Mutations in a minibinder against inositol monophosphatase

The target is inositol monophosphatase from unclassified Gammaproteobacteria: MQPRLNIALKACRLASDLILKIYKSKDQDDLRSYSNIGALIYKHLIEIINESYPLGVDDFLGPTHINSESIDKKYNVTDLNIEDKFVWIINPLDSYENFYNKLPLFNTTITIFRNSVAEAALIYNPVEDTLITSIKGEGALFENRKIRNRSKSQEKMLYVIDDKKIQYNLENIILGKPRFIGSKSTELVYLAEGKLDLVIYPHVDIWDSAAGSMICKESGLMVTALNGKDEMFKNKSIISAKDWLHQKILHELN

The starting binder, which is the first reference: MSKDDEEREKELDEAFDKLIKALVKLQKLQDNGGNVSEEELEEAYRVFDKRFREYRKAVRRRR

Predicted structure:
């Protein structure tokens, strides 16, 4: 049992009402800055969580673009290494562009860290009411069904490479087609499910990648920084795929 | 759906509408930064916080 993961789920489902009302609202055009919408959703999530895990017991980290004057600075710690302290890394909404354009490819994500290690992760799509979870060492679940990355042909692969130069240099090596979904958490869930074969993010922040990277690791994928080391959040980069493809691409990049 | 459920949903919708209106006003004041007094901006934050608290209360009552 993971009591913090249960509270994260509760928070995401309660916040989904707010997210969906904004998503469907005619007033959306008047909200020209995603910073304020993100801040509102983040504040709502944190206050639900604080009913069980108050500030001072646990710490919180959100996207810096919503850490403006509208969010109390105490909800944005900078140190993930405090011994035995839980840190909740929360991205309230990971693609404002998809959200504003009514593309239902966006998620709320929560990753629960202790001692700089992800212990639990959650990715929640409020439009479809779908949940992907992971607890360290227990695999990844779509709802209550295990996600396992299955074997695939080395042909007809689908990949996301968030850099035009890297994509160009690799397109003759990877037998497949690029995809651009606009939501990193969605791309990482598709990777964990085997719908995508490779993801490369040469520049990615922890709130965009923490939940998805844990889910990918727990589904059986290699997940590293672009230098091949387990320092994705320090390096702010991710390459993830099955072992054979991960090794092949790292060889080509280095 | 009971009468009580319908009334709670109406209260939630009304609280949401007021919250979004406060957020839109706050955003407009932020966009006009150089032409807005600190007092005027602080008042918009106070109204936003009030509407947020009312929304949170309506969420709890529906539960």
């Amino acid at each position: 049992m993971q009591p913090r993961l249960n509270i994260a789920l509760k928070a995401c489902r309660l916040a989904s009402d707010l997210i969906l009302k904004i998503y469907k609202s005619k007033d959306q055009d008047d909200l020209r800055s995603y910073s304020n919408i993100g801040a509102l959703i983040y504040k709502h999530l944190i206050e639900i969580i604080n009913e069980s895990y108050p500030l001072g017991v646990d710490d919180f980290l959100g996207p810096t673009h919503i850490n403006s004057e509208s969010i109390d600075k105490k909800y944005n710690v900078t140190d993930l290494n405090i011994e035995d302290k839980f840190v909740w890394i929360i991205n309230p909404l990971d693609s404002y562009e998809n959200f504003y354009n009514k593309l239902p490819l966006f998620n709320t994500t929560i990753t629960i860290f202790r001692n700089s290690v992800a212990e639990a992760a959650l990715i929640y799509n409020p439009v479809e009411d779908t949940l992907i979870t992971s607890i360290k060492g227990e695999g990844a679940l779509f709802e209550n069904r295990k996600i396992r990355n299955r074997s695939k042909s080395q042909e007809k692969m689908l990949y996301v490479i968030d850099d035009k130069k890297i994509q160009y240099n690799l397109e003759n090596i990877i037998l497949g087609k690029p995809r651009f979904i606009g939501s990193k958490s969605t791309e990482l869930v598709y990777l964990a499910e085997g719908k995508l074969d490779l993801v490369i993010y040469p520049h990615v922040d922890i709130w965009d990648s923490a939940a998805g990277s844990m889910i990918c690791k727990e589904s059986g994928l290699m997940v590293t920084a672009l230098n091949g080391k387990d320092e994705m959040f320090k390096n702010k980069s991710i390459i993830s795929a099955k072992d054979w493809l991960h090794q092949k691409i790292l060889h080509e990049l280095n | 759906m009971s009468k009580d459920d319908e009334e709670r949903e109406k209260e939630l919708d009304e609280a949401f509408d007021k919250l979004i209106k406060a957020l839109v006003k706050l955003q407009k004041l932020q966009d006009n930064g150089g032409n807005v007094s600190e007092e005027e901006l602080e008042e918009a934050y106070r109204v936003f916080d009030k509407r947020f608290r009312e929304y949170r209360k309506a969420v709890r009552r529906r539960r």

All structures and binding outcomes here come from computation, not from experiment.

Step 1 mutates binder valine 24 to leucine and arginine 63 to histidine. Val24 rests against target Asp30 and Leu31, and Arg63 against target Leu14, near Lys10. With these mutations, the predicted interaction is essentially undisturbed, and the reference stays. Leu24 keeps the same partners and His63 has no steady contact, suggesting that Arg63 contributes little here.

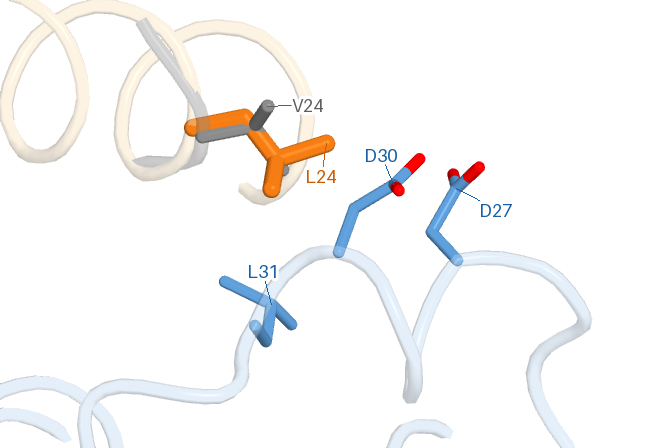
Valine 24 to leucine near target Asp27, Asp30 and Leu31, with the old side chain gray, the new one orange and target residues blue. Only one of the repeated predictions is pictured each time, with dashes for its possible hydrogen bonds; some don't hold up in repeat predictions, and the text doesn't count them.

Step 2 changes leucine 23 to isoleucine and phenylalanine 52 to lysine. Leu23, in the first helix, touches target Leu31, Asn36 and Leu40; Phe52, in the second, covers target Leu40, Lys43, His44 and Glu47. The computed outcome for engagement is a large loss. No reliable pose emerges, so contacts cannot explain it.

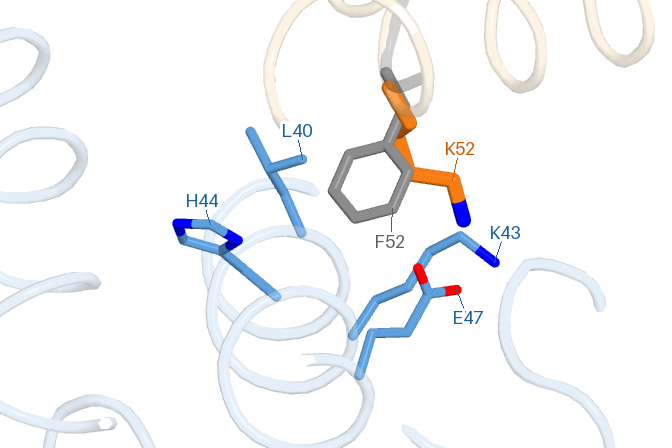
Phenylalanine 52 to lysine, overlaid on the reference pose, with target Leu40, Lys43, His44 and Glu47.

Step 3 changes valine 24 to glycine, glutamine 27 to valine and phenylalanine 52 to leucine. Gln27 hydrogen-bonds to target Asn36 and the backbone of Asp30 and Ser33. As modelled, this variant may well bind less tightly than the reference. The binder shifts, Gly24 only grazes target Leu31, and Leu52 retains just Lys43 and His44. Valine's side chain cannot hydrogen-bond, which probably contributes.

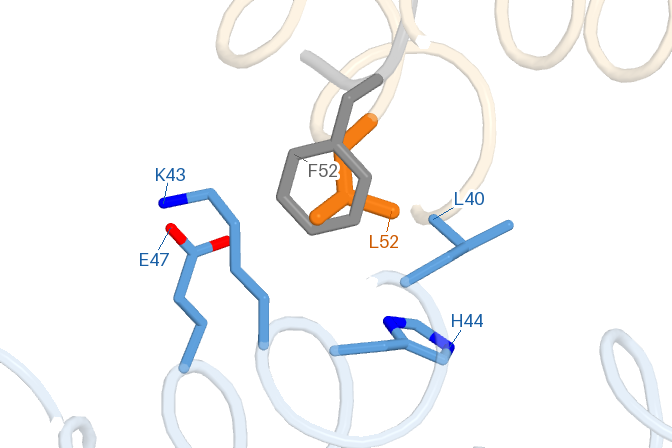
Phenylalanine 52 to leucine beside target Leu40, Lys43, His44 and Glu47.

Step 4 repeats glutamine 27 to valine and phenylalanine 52 to leucine, leaving Val24 in place. Due to this pair, the predicted interaction is undermined, so the loss does not require glycine. Leu52 reaches target Leu40 but not Glu47, and binder positions 27 and 30 lose their hydrogen bonds to target Asn36, a plausible cost.

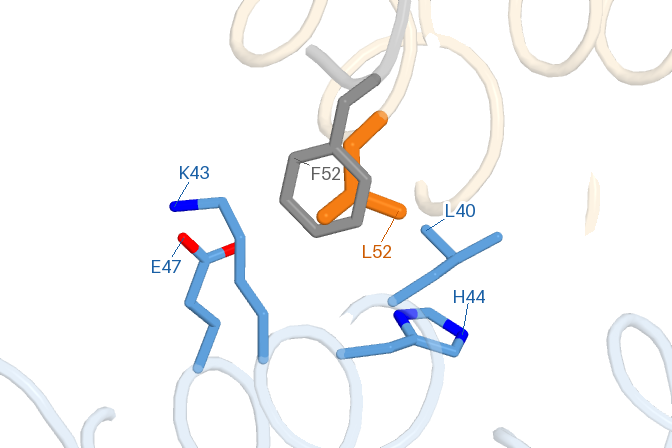
Phenylalanine 52 to leucine among target Leu40, Lys43, His44 and Glu47.

Step 5 changes aspartate 13 to lysine and valine 24 to arginine. Asp13 forms a salt bridge with target Lys21. The computed result is a loss of engagement. Arg24 pairs with target Asp27 and Asp30, but Lys13 finds no lasting partner. Reversing the charge facing Lys21 may cost more than the new salt bridges return.

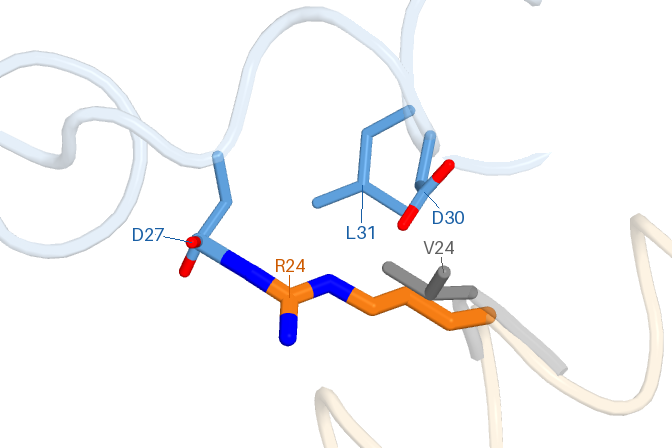
Valine 24 to arginine beside target Asp27, Asp30 and Leu31.

Step 6 changes leucine 19 to tyrosine, arginine 60 to glutamine and arginine 62 to leucine. Leu19 contacts target Leu40, Arg60 brushes Glu51, and Arg62 pairs with Asp17. This variant is predicted to bind far less tightly than the reference. Its placement is uncertain, so crowding by tyrosine and lost charge pairing are only possible causes.

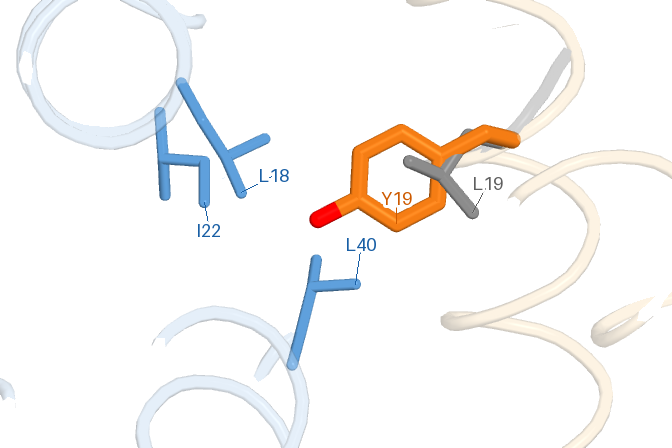
Leucine 19 to tyrosine, overlaid on the reference pose, with target Leu18, Ile22 and Leu40.

Step 7 changes isoleucine 20 to valine, glutamine 27 to leucine and arginine 53 to asparagine. Ile20 touches target Ile22 and Asp27, while Arg53 pairs with target Glu47 near Lys43. These mutations severely undermine the modelled interaction. Without a dependable pose, the cause stays unresolved.

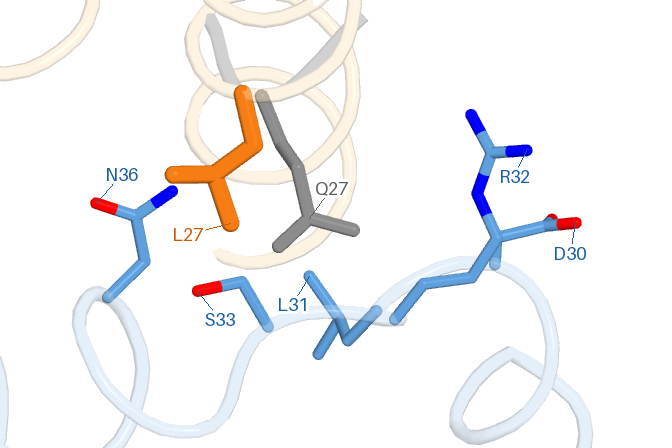
Glutamine 27 to leucine, overlaid on the reference pose, with target Asp30 through Ser33 and Asn36.

Step 8 changes glutamine 27 to isoleucine and phenylalanine 52 to isoleucine, at sites facing target Asn36 and His44 respectively. The predicted outcome for engagement is a large loss. The binder cannot be placed reliably; lost hydrogen bonding and the awkward fit of beta-branched side chains are conceivable reasons.

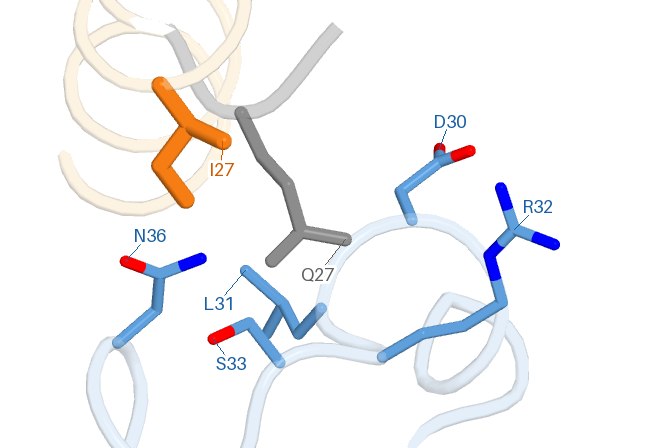
Glutamine 27 to isoleucine with target Asp30 through Ser33 and Asn36.

Step 9 changes aspartate 31 to histidine, phenylalanine 52 to methionine and arginine 62 to tyrosine. Of the original residues, only Asp31 lacks a steady partner. By prediction, this variant may well bind less tightly than the reference. In a shifted pose, His31 meets target Tyr34 and Met52 keeps only Leu40 and His44. Tyr62 gives up the salt bridge to target Asp17, which may add to the loss.

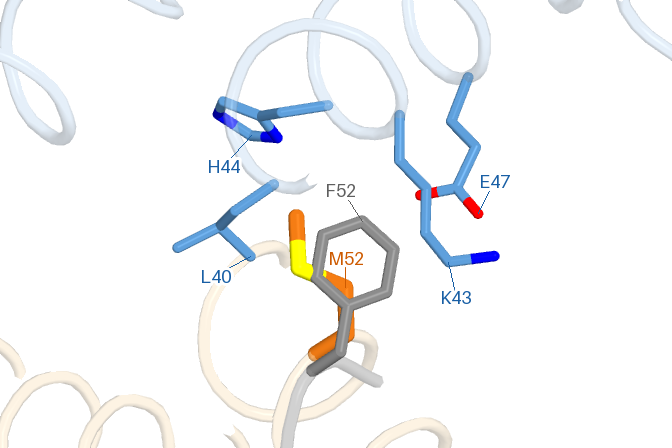
Phenylalanine 52 to methionine beside target Leu40, Lys43, His44 and Glu47.

Step 10 changes phenylalanine 16 to glutamine, phenylalanine 52 to arginine and valine 59 to phenylalanine. Phe16 lies against target Leu18, Lys21 and Ile22, and Val59 skims Leu14 and His44. The predicted interaction is about as strong as before, and the reference stays. Gln16 keeps only target Lys21, but Arg52 pairs with Glu47 and Phe59 covers Leu14, His44 and Ile48, so gains and losses may cancel.

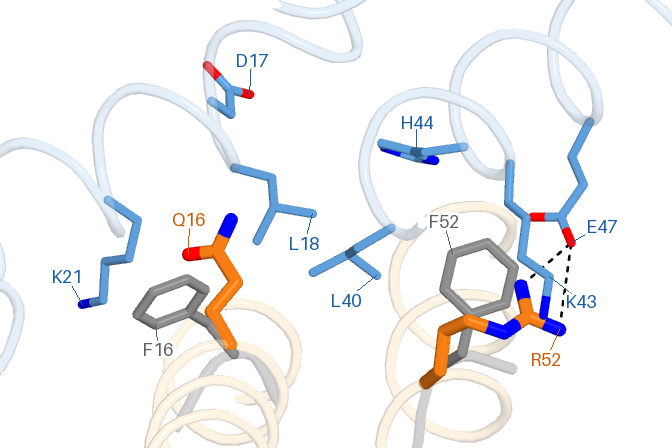
Phenylalanine 52 to arginine and phenylalanine 16 to glutamine, with target Leu18, Lys21, Lys43 and Glu47.

Step 11 changes leucine 23 to phenylalanine and glutamine 27 to leucine, both facing target Leu31 and Asn36, and arginine 63 to lysine, beside target Leu14. The computed effect on engagement is a loss. Phe23 and Lys63 preserve their packing partners, whereas Leu27 touches only Asn36, again suggesting a cost from lost hydrogen bonds.

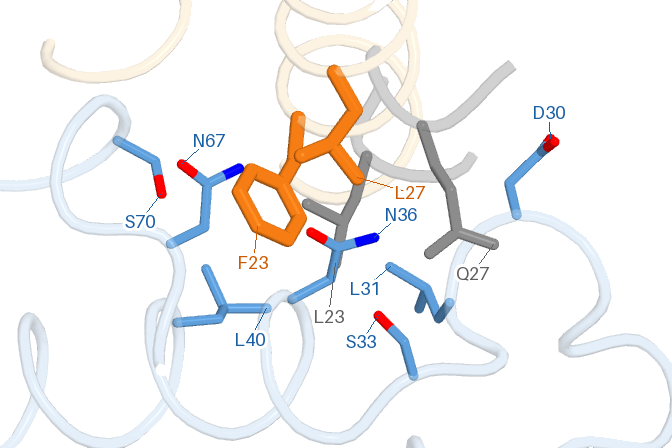
Glutamine 27 to leucine and leucine 23 to phenylalanine, with target Leu31, Ser33, Asn36 and Leu40.

Step 12 changes leucine 23 to phenylalanine and valine 24 to alanine, both against target Leu31, and the lightly engaged valine 59 to serine. As modelled, this variant may well bind more tightly, and it becomes the reference. Phe23 contacts target Ser35, Asn36 and Leu40, Ala24 makes only glancing contact, and Ser59 has no steady partner. Binder Gln27 now bonds to the backbone of target Asn36. A smaller neighbor may help the ring settle, though no mutation is isolated.

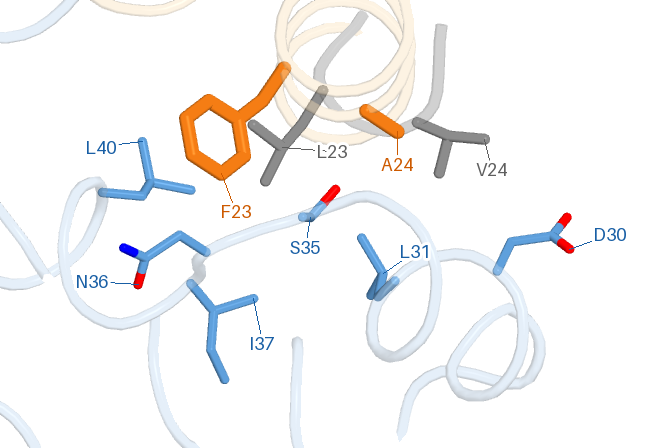
Leucine 23 to phenylalanine and valine 24 to alanine, with target Leu31, Ser35, Asn36 and Leu40.

Step 13 changes lysine 28 to methionine, phenylalanine 52 to leucine and arginine 56 to asparagine. Lys28 touches target Tyr34; Arg56 lies along target His44 and Glu47 and pairs with Glu51. Due to these mutations, the predicted interaction is greatly undermined. Met28 disengages, Leu52 misses target Leu40, and Asn56 keeps only His44, probably being too short to reach the glutamates and lacking the charge to attract them.

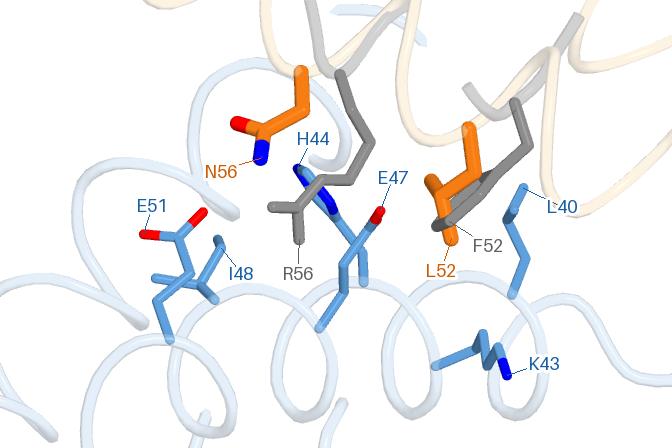
Phenylalanine 52 to leucine and arginine 56 to asparagine, with target Leu40, His44, Glu47 and Glu51.

Step 14 changes isoleucine 20 to valine, aspartate 31 to serine and arginine 60 to glutamine. In this reference, Ile20 touches target Ile22 and Leu31, Asp31 grazes Tyr34, and Arg60 pairs with Glu51. The modelled outcome is a loss of engagement. Val20 keeps only Leu31, Ser31 disengages and Gln60 merely brushes Glu51, so reduced packing and the missing salt bridge may both matter.

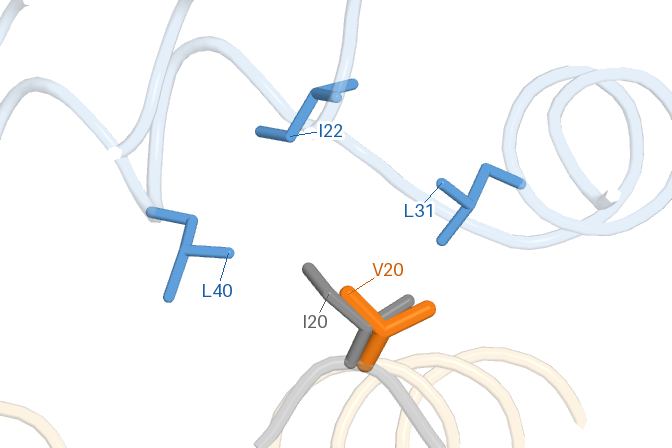
Isoleucine 20 to valine beside target Ile22, Leu31 and Leu40.

Step 15 changes leucine 26 to tryptophan and phenylalanine 52 to leucine. Leu26 scarcely reaches target Ser70, while Phe52 still spans Leu40, Lys43, His44 and Glu47. This variant is expected to bind more tightly and becomes the reference. Trp26 lies against target Ser70 and Ile71, and Leu52 loses Glu47. The broad indole ring plausibly supplies the gain, although it is not tested alone.

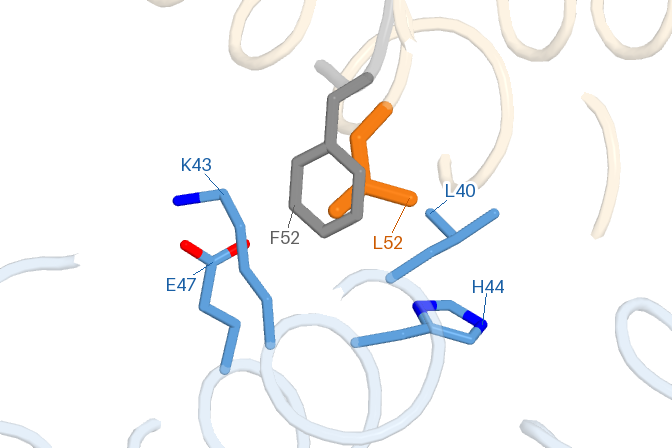
Phenylalanine 52 to leucine with target Leu40, Lys43, His44 and Glu47.

Step 16 changes aspartate 31 to glutamate, leucine 52 to alanine and arginine 63 to valine. Of these, only Leu52 is firmly engaged, against target Leu40, Lys43 and His44. With these mutations, the computed interaction is undermined. Glu31 and Val63 remain peripheral and Ala52 hardly reaches Lys43, suggesting that a methyl group is too small here.

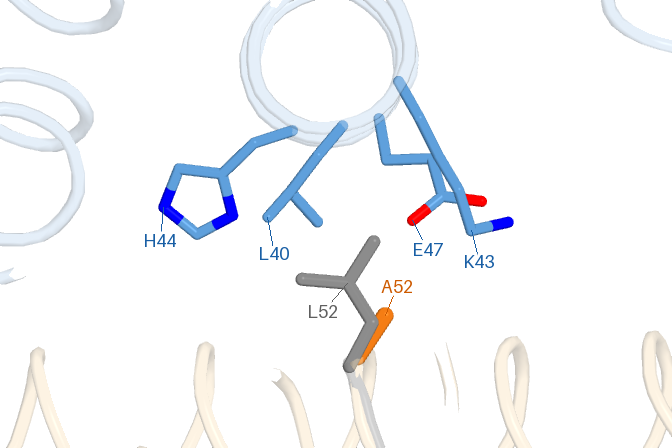
Leucine 52 to alanine beside target Leu40, Lys43, His44 and Glu47.

Step 17 changes glutamate 7 to arginine, leucine 12 to phenylalanine and tyrosine 55 to phenylalanine. Glu7 has no steady partner, Leu12 touches target Lys21, and Tyr55 touches Leu18 and Lys21. The predicted outcome for engagement is an improvement, and all three mutations carry forward. Arg7 stays free, Phe12 covers target Asp17 and Lys21, and Phe55 keeps Leu18. Binder Ser59, Arg60 and Arg63 gain contacts with target Asp17, Leu14 and Arg13 respectively, so wider coverage of that helix may explain the gain.

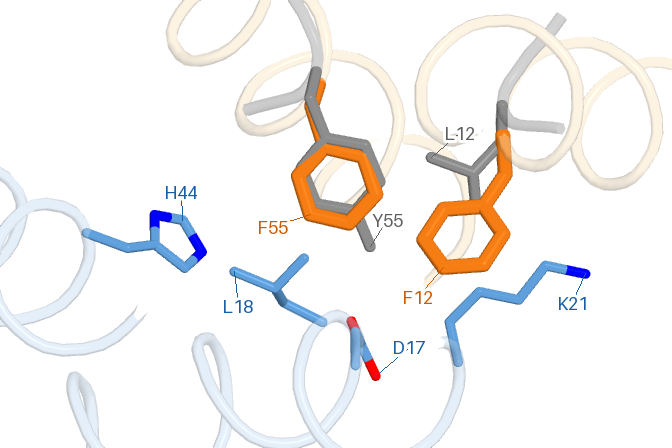
Tyrosine 55 to phenylalanine and leucine 12 to phenylalanine, with target Asp17, Leu18, Lys21 and His44.

Step 18 changes leucine 52 to threonine and arginine 60 to tyrosine. Leu52 touches target Lys43 and His44; Arg60 touches target Leu14 and pairs with Glu51. As modelled, this variant may well bind less tightly than the reference. Thr52 keeps the same partners while Tyr60 disengages, making the loss of arginine the likelier cause.

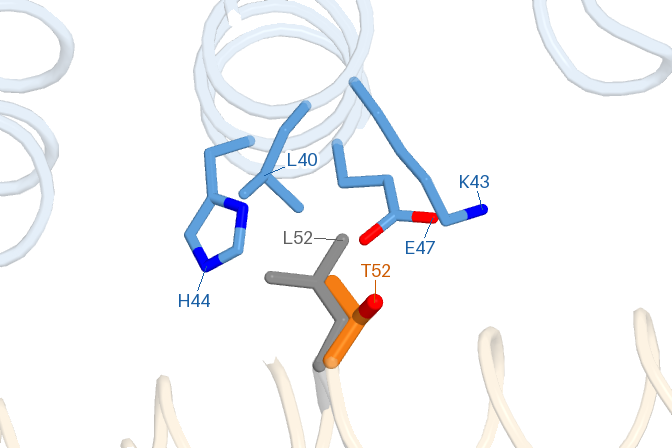
Leucine 52 to threonine beside target Leu40, Lys43, His44 and Glu47.

The best design combines steps 12, 15 and 17 and is predicted to bind far better than the start, with a confidently modelled interface: MSKDDERREKEFDEAFDKLIKAFAKWQKLQDNGGNVSEEELEEAYRVFDKRLREFRKASRRRR

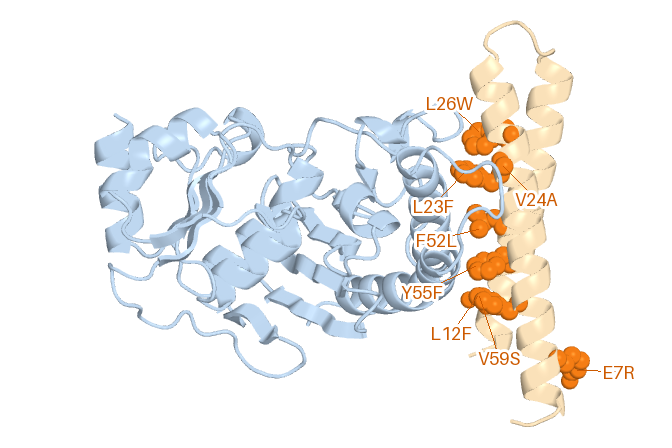
The final complex, with the target pale blue, the binder pale orange and side chains that differ from the start as orange spheres.

The predictions favor a binder with a broad hydrophobic face. On its first helix, aromatic Phe12 and Phe16 cover the target around Lys21, aliphatic Leu19 and Ile20 meet target Leu40 and Leu31, Phe23 covers Asn36 and Leu40, and Trp26 reaches Ser70. On its second, Phe48, Leu52 and Phe55 together cover target Leu18, Leu40, Lys43 and His44. Complementary charges border this face: binder Asp13 and Asp49 pair with target Lys21 and Lys43, and binder Arg56, Arg60 and Arg62 with target Glu47, Glu51 and Asp17.

Because the mutations come in groups, individual preferences remain inferences. The predictions argue against reversing the charge at binder position 13, shrinking position 52 to alanine, or removing the arginines at 56, 60 and 62. They also favor keeping glutamine at 27: although it has no steady contact in the final model, every variant with a hydrophobic residue there fares worse.